# Mutating an antibody Fv against a Rho termination factor-like N-terminal domain-containing protein

The target was a Rho termination factor-like N-terminal domain-containing protein, possibly just one domain of it.

Target sequence: MRLIKDNVERVADGEQADKLKALGFQEIGSTATETVGSEDKSPDKMSVAELKSLAKKKGIEGAGSLTKAELLAVLKDVTMDD

Starting heavy and light chains, each numbered sequentially: VH: EVQLVQSGPELKKPGASVKVSCKASGYTFTDNIINWVRQAPGQGLEWMGWIYTGTGETTYADDFKGRFVFSLDTSVSTAYLQISSLKAEDTAVYYCERFGLRDNWGQGTLVTVSS VL: DIQVTQSPSSLSASVGDRVTITCITSTDEPPFFNWYQQKPGKVPKLLISGAKRLQPGVPSRFSGSGSGTDFTLTISSLQPEDVATYYCLQMLDGLYTFGQGTKVEIK

Folding the sequences together gives this model.
């Protein structure tokens, strides 16, 4: 597993990971295969097709012509406009 | 408040280089697109390209492939436009702009190239 | 070449007139389309994003419409503060093209 504290990353498993957690390191990385909360899927983890579908649901005309980077930018602005 | 503040005007000779800065504040700098737009005196807007602040990925318009280089320093939330081998026809106002559903333009940087 | 043709290049109208500015793209794929206003001596300002989405603080006399290849900015009742140059921007697959601009003046 990968762990981080402040700006320091370490890779460790088993007892070493437990020791790093005790020192204040926190696990980073994906638990996606075992995460069930689909309502919280981050836009940066979505496919281009999923991003286009979400943009359509949000009423963003012409989103089908946008790249992934552009889709992420417009969807960030939509969530800030609520 | 979201703000893009550009470096001041530049007076250069042909053949020199210039680096225009665009400092962002009031939002998370990463995971955004910064466009660069040129406007020559009395002329319309020209899209030069963009840089994605999440990865540093760039796209350049065909007319701006070569002497024009976009870059970032994410530690100071700043995008840069570097123009090498300056020509008189590079005289223009250069804008940075944050792409999105909302509008944020830098104030523009006048670059004057004159012998 | 994919191009955007903006028309007219200039217009002169009276206060209260309805004015229309059109951008035509050379492709049938529906692009992401913005409209910008640039007042003399000022930086450009986004009026409309995604063809129809009016920016906060932009007066409701501004509207955008379009589908396919024709995109239109309309000012339903021209006001003195609307004197500016207007630009469309087509965004297609990460490549952007500005229209040539339309200078709007009051008679």
């Amino acid at each position: 597993m990968r762990l981080i504290k402040d700006n320091v990353e370490r890779v460790a498993d088993g007892e070493q990971a437990d020791k790093l957690k005790a020192l204040g390191f926190q696990e980073i990385g994906s638990t996606a295969t075992e995460t069930v909360g689909s309502e919280d899927k981050s836009p940066d983890k979505m496919s281009v097709a999923e991003l286009k579908s979400l943009a359509k649901k949000k009423g963003i005309e012409g989103a089908g012509s946008l790249t992934k980077a552009e889709l992420l930018a417009v969807l960030k602005d939509v969530t800030m406009d609520d | 408040e979201v703000q893009l503040v550009q470096s001041g005007p530049e007076l250069k000779k042909p053949g020199a280089s210039v680096k225009v800065s665009c400092k962002a504040s009031g939002y998370t700098f990463t995971d955004n697109i910064i466009n660069w737009v040129r406007q020559a005196p009395g002329q319309g807007l020209e899209w030069m390209g963009w840089i994605y602040t999440g990865t540093g990925e760039t796209t350049y318009a065909d007319d701006f492939k070569g002497r024009f280089v976009f870059s970032l320093d994410t530690s100071v939330s700043t995008a840069y436009l570097q123009i090498s081998s300056l020509k008189a026809e590079d005289t223009a106002v250069y804008y940075c702009e944050r792409f999105g559903l909302r509008d944020n333009w830098g104030q523009g940087t006048l670059v004057t190239v004159s012998s | 070449d994919i191009q955007v043709t903006q028309s007219p290049s200039s217009l002169s109208a009276s206060v209260g007139d309805r004015v229309t500015i059109t951008c035509i793209t050379s492709t049938d794929e529906p692009p992401f389309f913005n409209w910008y206003q640039q007042k003399p001596g000022k930086v450009p300002k986004l009026l409309i994003s995604g063809a129809k989405r009016l920016q906060p603080g932009v007066p409701s006399r501004f509207s955008g419409s379009g589908s396919g290849t024709d995109f239109t900015l309309t000012i339903s009742s021209l006001q003195p503060e609307d004197v500016a140059t207007y630009y469309c921007l087509q965004m297609l697959d990460g490549l952007y093209t500005f229209g040539q601009g339309t200078k709007v003046e009051i008679k």

All structures and binding outcomes here were predicted by computation, not measured.

## Candidate 1: heavy position 102

The first candidate had lysine in place of heavy Arg102, a CDR-H3 residue that made a backbone hydrogen bond to target Asp77 and a salt bridge with Asp81. Predicted engagement of the target persisted unchanged, so the starting design was kept.

Lysine retained the backbone bond, lay against Asp77 and hydrogen-bonded to the backbone of target Met80. These contacts may have offset the lost salt bridge.

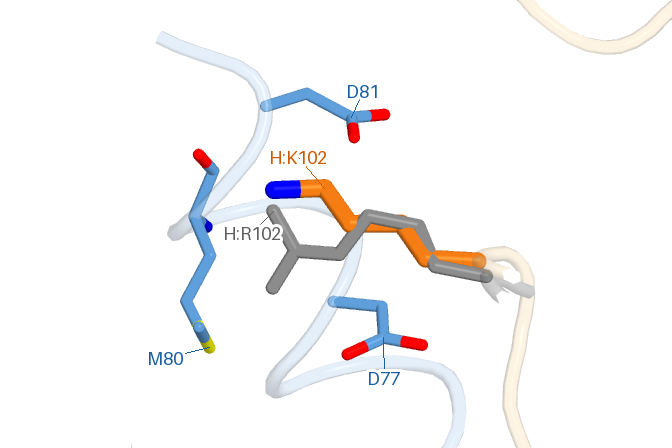
Lysine (orange) in place of heavy Arg102 (gray), with target Asp77, Met80 and Asp81 (blue). Dashes in these pictures mark polar contacts in a single prediction; the text counts only contacts that most of the models share.

## Candidate 2: heavy position 101 and light position 31

Arginine went in place of heavy Leu101, and serine in place of light Pro31. The leucine had rested against target Ile60, Val74 and Asp77, with a backbone hydrogen bond to the last, while the proline only grazed Gly62 and Ser65. With both mutations, the binder was predicted to rank below the best design so far, and they were dropped.

The complex could not be modelled reliably. A charge on a partly hydrophobic patch could have been costly, as could a more flexible CDR-L1, but neither mutation was tested alone.

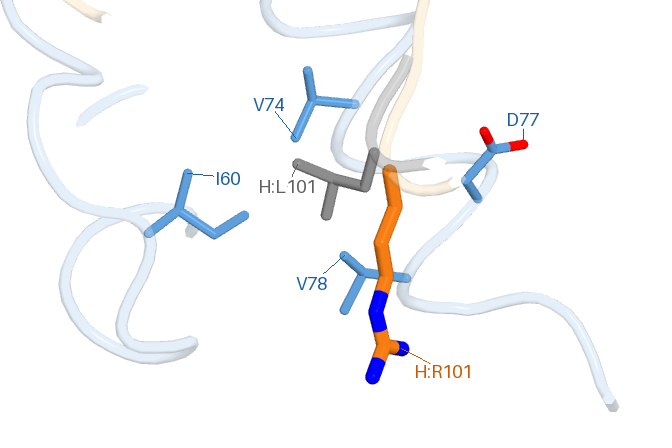
Arginine in place of heavy Leu101, with target Ile60, Val74, Asp77 and Val78.

## Candidate 3: heavy position 33

This candidate carried leucine in place of heavy Ile33, which lay against target Ala69 and Glu70 from CDR-H1. The modelled complex was likely no tighter or looser than with the best design so far, and isoleucine stayed.

Leucine covered the same two residues, suggesting that either isomer suited this spot. Elsewhere, light Arg53 lost its salt bridge with target Asp81.

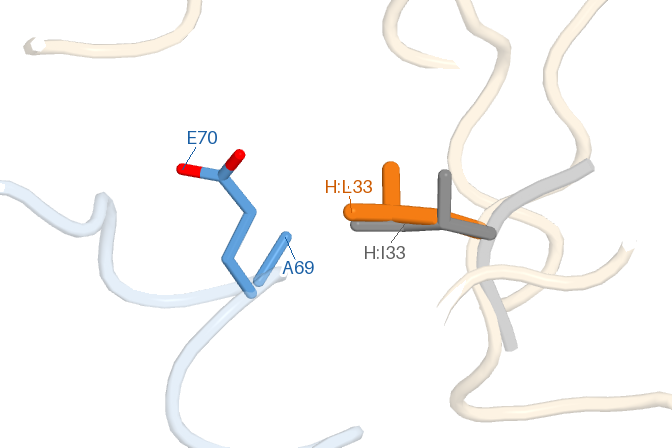
Leucine in place of heavy Ile33, with target Ala69 and Glu70.

## Candidate 4: heavy position 100

Isoleucine was put in place of heavy Gly100, which brushed target Val74 and Asp77 from CDR-H3. The variant was predicted to bind less avidly than the best design so far and was set aside.

Isoleucine settled against target Leu66 and Val74, and heavy Asp31 gained a salt bridge with Lys76. However, heavy Leu101 lost its contact with Ile60 and its backbone bond to Asp77, and heavy Thr30 lost its bond to Lys76. The added bulk probably displaced the neighboring leucine, costing more than it contributed.

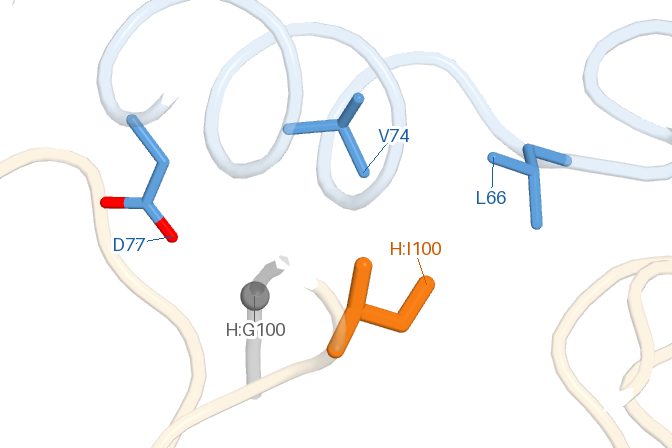
Isoleucine in place of heavy Gly100, with target Leu66, Val74 and Asp77.

## Candidate 5: heavy position 99

Next came tyrosine in place of heavy Phe99, whose ring lay on a target helix across Glu70, Ala73 and Val74. Predicted engagement of the target waned, so phenylalanine remained.

Tyrosine touched the same three residues, although heavy Thr30 lost its backbone bond to target Lys76. The contacts explained little, but the extra hydroxyl may have been hard to accommodate against a largely nonpolar surface.

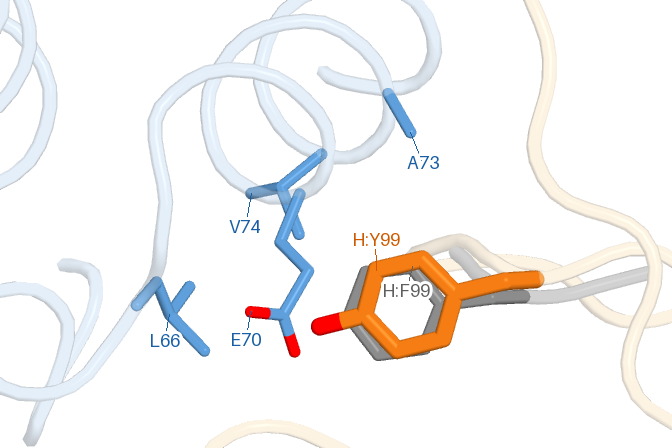
Tyrosine in place of heavy Phe99, with target Leu66, Glu70, Ala73 and Val74.

## Candidate 6: light position 51

Threonine was tried in place of light Ala51, a CDR-L2 residue with no lasting target contact. With threonine, the binder was predicted to rank above the best design so far, and the mutation was carried forward.

The new residue only skimmed Glu61 in a target loop. So faint a contact did not clearly explain the gain.

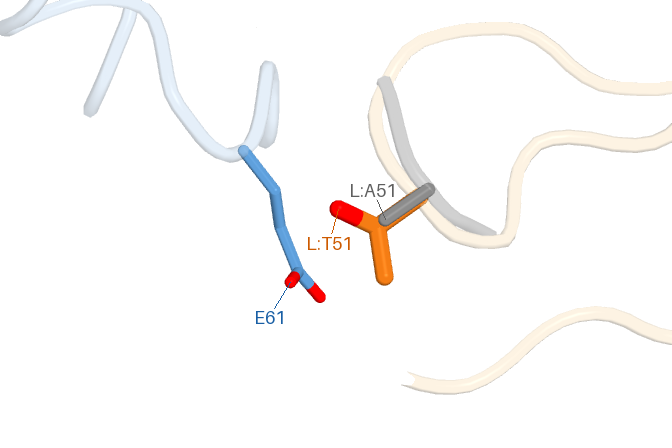
Threonine in place of light Ala51, with target Glu61.

## Candidate 7: heavy position 31 and light position 91

This candidate combined phenylalanine in place of heavy Asp31 with arginine in place of light Met91. The aspartate had made a backbone hydrogen bond to target Lys76, and the methionine had grazed Ser65 and Glu70. The complex was expected to be looser than with the best design so far, so neither mutation was kept.

Phenylalanine made only marginal contact with Lys76. The arginine and light Phe32 gained backbone bonds to Ser65, while heavy Arg102 lost contact with target Met80. Removing an acid near a lysine may have hurt, though the arginine could equally have been responsible.

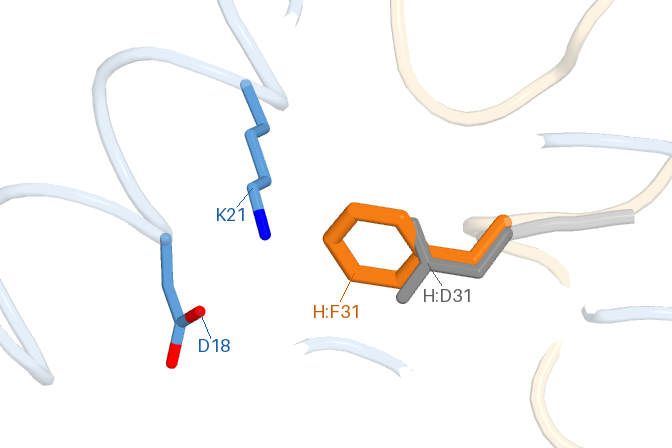
Phenylalanine in place of heavy Asp31, with the old binder laid onto the new pose and target Asp18 and Lys21 drawn.

## Candidate 8: heavy position 102

Histidine went in place of heavy Arg102, which by then formed salt bridges with target Asp77 and Asp81, made a backbone bond to Asp77 and touched Met80. The variant was expected to bind about as well as the best design so far, and arginine was retained.

Histidine leaned on Asp77 and hydrogen-bonded to Asp81, while heavy Leu101 reached target Val78. As with lysine, a hydrogen-bond donor appeared sufficient beside these acids.

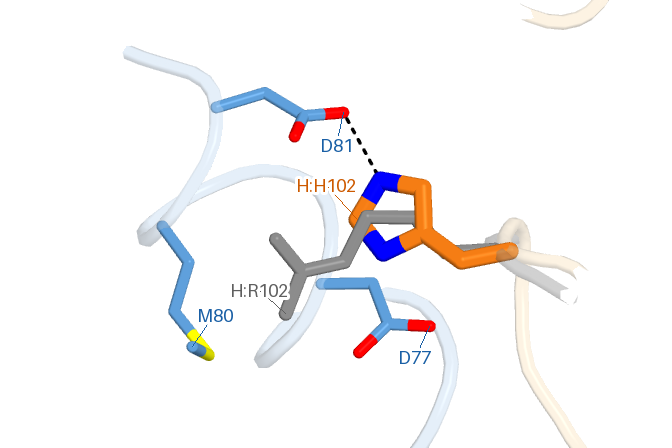
Histidine in place of heavy Arg102, with target Asp77, Met80 and Asp81.

## Candidate 9: heavy position 99 and light position 32

Glutamate was put in place of heavy Phe99, and proline in place of light Phe32. The heavy-chain ring had covered target Glu70, Ala73 and Val74, and the light-chain ring Ile60, Gly62 and Leu66. Predicted engagement of the target waned sharply, and the pair was rejected.

No dependable binding geometry emerged. Losing two aromatic rings probably removed much of the hydrophobic contact, and the glutamate might also have repelled Glu70. The share of each mutation remained unknown.

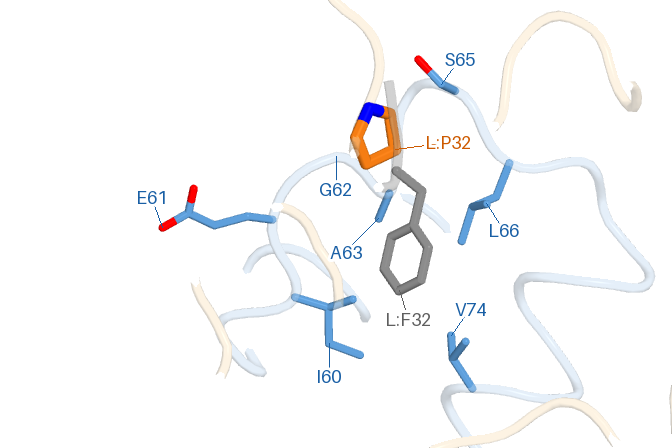
Proline in place of light Phe32, with the variant laid onto the earlier design's pose and target Ile60, Glu61, Gly62, Ala63, Ser65, Leu66 and Val74 drawn.

## Candidate 10: light position 96

This candidate had asparagine in place of light Tyr96, a CDR-L3 residue that both lay against target Glu70 and hydrogen-bonded to it. With asparagine, the binder was predicted to rank alongside the best design so far, and tyrosine stayed.

Asparagine preserved the hydrogen bond, and heavy Trp50 moved into contact with Glu70 and bonded to it, perhaps making up for the missing ring. Heavy Asp31 meanwhile lost its backbone bond to target Lys76.

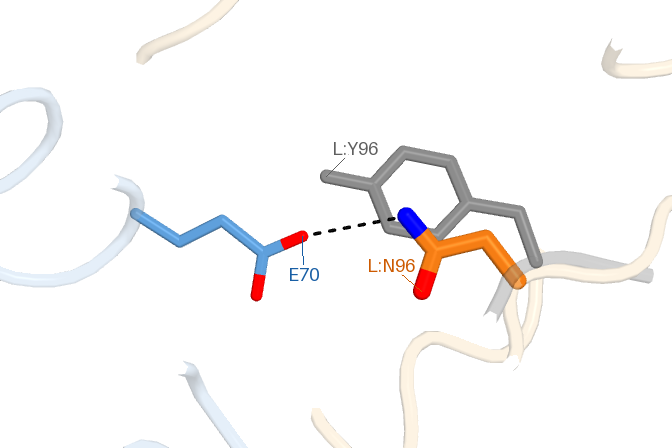
Asparagine in place of light Tyr96, with target Glu70.

## Candidate 11: heavy position 54

Lysine was tried in place of heavy Gly54, which sat in CDR-H2 without consistently touching the target. The complex was expected to be tighter than with the best design so far, so lysine joined light Thr51 in the design.

The lysine just reached target Asp44, and heavy Arg102 gained contact with Asp77. Lysine and aspartate carry complementary charges, but this glancing encounter did not establish the cause.

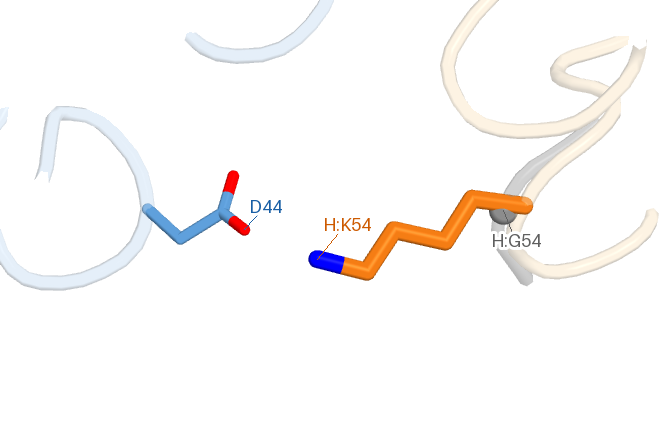
Lysine in place of heavy Gly54, with target Asp44.

## Candidate 12: heavy position 53 and light position 91

Proline went in place of heavy Thr53, which had no stable target contact, and isoleucine in place of light Met91, which brushed target Ser65. The variant was predicted to bind more avidly than the best design so far, and both mutations were carried forward.

Proline stayed clear of the target, while isoleucine lightly touched Ser65, Leu66 and Glu70. Heavy Asp31 gained a salt bridge with target Lys76 and no longer sat near the like-charged Asp44. Heavy Leu101 reached Val78, whereas heavy Ile33 left Ala69 and Glu70. The pair may have reseated the loops favorably, but neither could be credited alone.

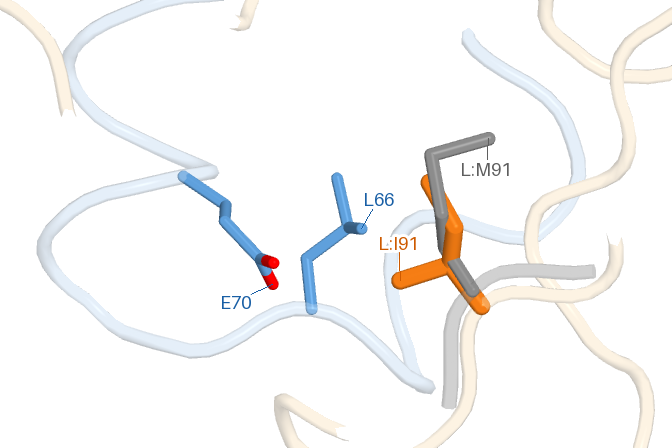
Isoleucine in place of light Met91, with target Leu66 and Glu70.

## Candidate 13: heavy position 54

This candidate carried asparagine in place of heavy Lys54, which now formed a salt bridge with target Asp44. Predicted engagement of the target persisted essentially unchanged, and lysine was kept.

Asparagine made no lasting contact, so the salt bridge seemed dispensable. The earlier gain may have owed more to replacing glycine, perhaps by restraining the loop, than to adding charge.

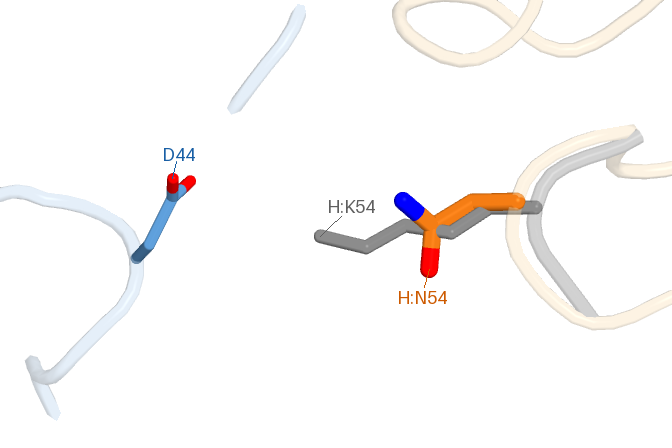
Asparagine in place of heavy Lys54, with target Asp44.

## Candidate 14: light position 29

Leucine was put in place of light Glu29, which skimmed target Ser65 from CDR-L1. With leucine, the binder was predicted to rank level with the best design so far, and glutamate remained.

Leucine found no steady partner on the target. The position was probably too peripheral for its chemistry to matter much.

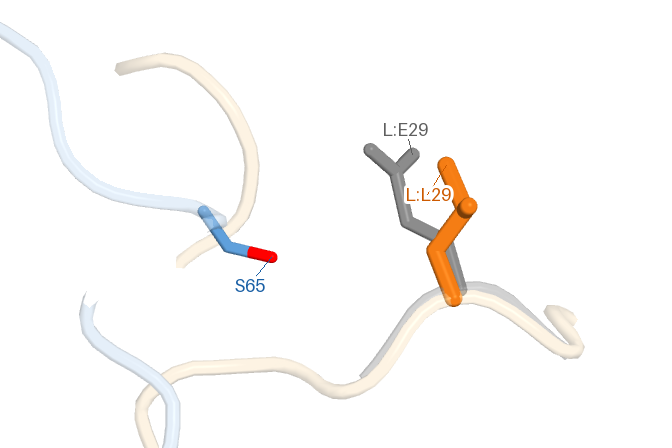
Leucine in place of light Glu29, with target Ser65.

## Candidate 15: heavy position 99

Isoleucine was tried in place of heavy Phe99, which still spanned target Glu70, Ala73 and Val74. The modelled complex was likely looser than with the best design so far, and the mutation was discarded.

Isoleucine merely grazed Ala73, although light Ile91 closed against target Leu66. Together with the tyrosine result, this suggested that the site needed both the reach of a ring and a nonpolar tip.

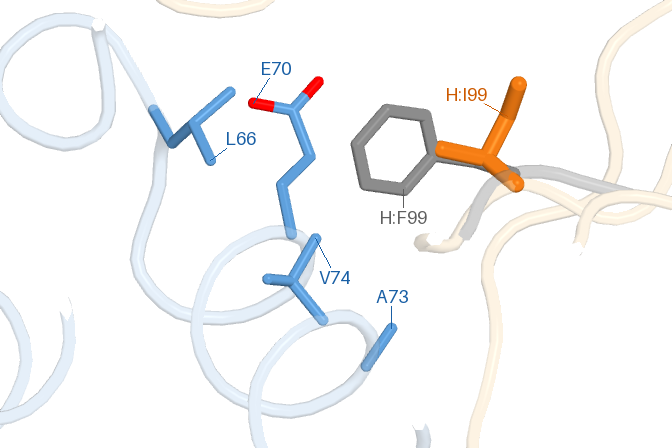
Isoleucine in place of heavy Phe99, with target Leu66, Glu70, Ala73 and Val74.

## Candidate 16: light positions 30 and 50

Tyrosine went in place of light Pro30, which made a backbone hydrogen bond to target Ser65, and asparagine in place of light Gly50, which brushed Glu61. The variant was expected to bind about as well as the best design so far, so neither mutation was adopted.

Tyrosine kept the Ser65 bond, and both new residues touched and hydrogen-bonded to Glu61, asparagine through the target's backbone. Asparagine also met Ile60. Light Phe32 traded Gly62 for Val74, and light Lys52 lost contact with Glu61, so gains and losses may have cancelled.

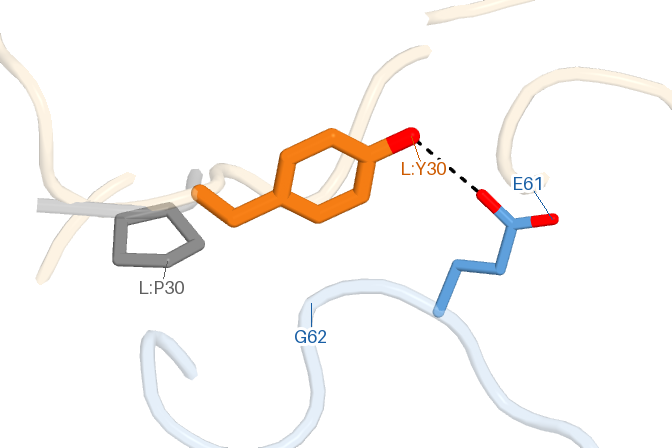
Tyrosine in place of light Pro30, with target Glu61 and Gly62.

## The resulting design

Candidate 12 was the best overall, with predicted binding far better than at the start and a confidently modelled interface. It carried proline in place of heavy Thr53, lysine in place of heavy Gly54, threonine in place of light Ala51 and isoleucine in place of light Met91.

Final sequence: VH: EVQLVQSGPELKKPGASVKVSCKASGYTFTDNIINWVRQAPGQGLEWMGWIYPKTGETTYADDFKGRFVFSLDTSVSTAYLQISSLKAEDTAVYYCERFGLRDNWGQGTLVTVSS VL: DIQVTQSPSSLSASVGDRVTITCITSTDEPPFFNWYQQKPGKVPKLLISGTKRLQPGVPSRFSGSGSGTDFTLTISSLQPEDVATYYCLQILDGLYTFGQGTKVEIK

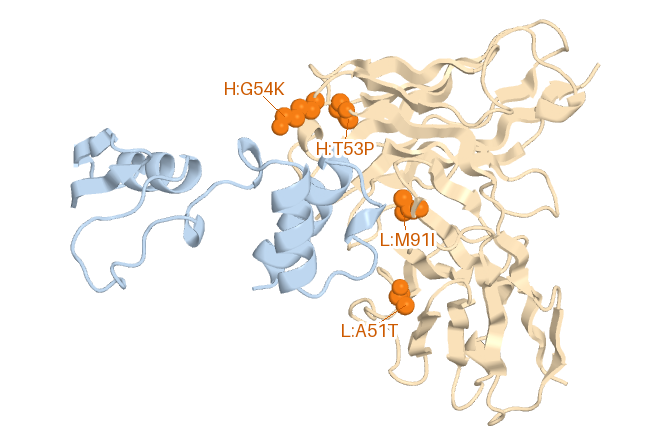
The final complex, with the target pale blue, the binder pale orange and the side chains that differ from the start as orange spheres.

## What this target wanted from a binder

The predictions favored a hydrophobic center. Heavy position 99 did best with phenylalanine across target Glu70, Ala73 and Val74. Heavy Leu101 lay against Val74, Asp77 and Val78, with glycine preferred beside it at position 100, and light Phe32 covered Ile60, Gly62 and Leu66. The case for Leu101 and Phe32 rested on contacts and paired mutations only.

The polar rim was more forgiving. Arginine, lysine or histidine served at heavy 102 near target Asp77 and Asp81, and tyrosine or asparagine at light 96 beside Glu70. Heavy Asp31 paired with target Lys76, light Lys52 paired with Glu61, and light Pro30 and Asp93 held Ser65 through backbone bonds.

Predicted gains came from positions that had hardly touched the target: threonine at light 51, lysine at heavy 54 (where asparagine later did as well), and heavy Pro53 together with light Ile91. The predictions argued against tyrosine or isoleucine at heavy 99, bulk at heavy 100 and, less certainly, charges in the hydrophobic center.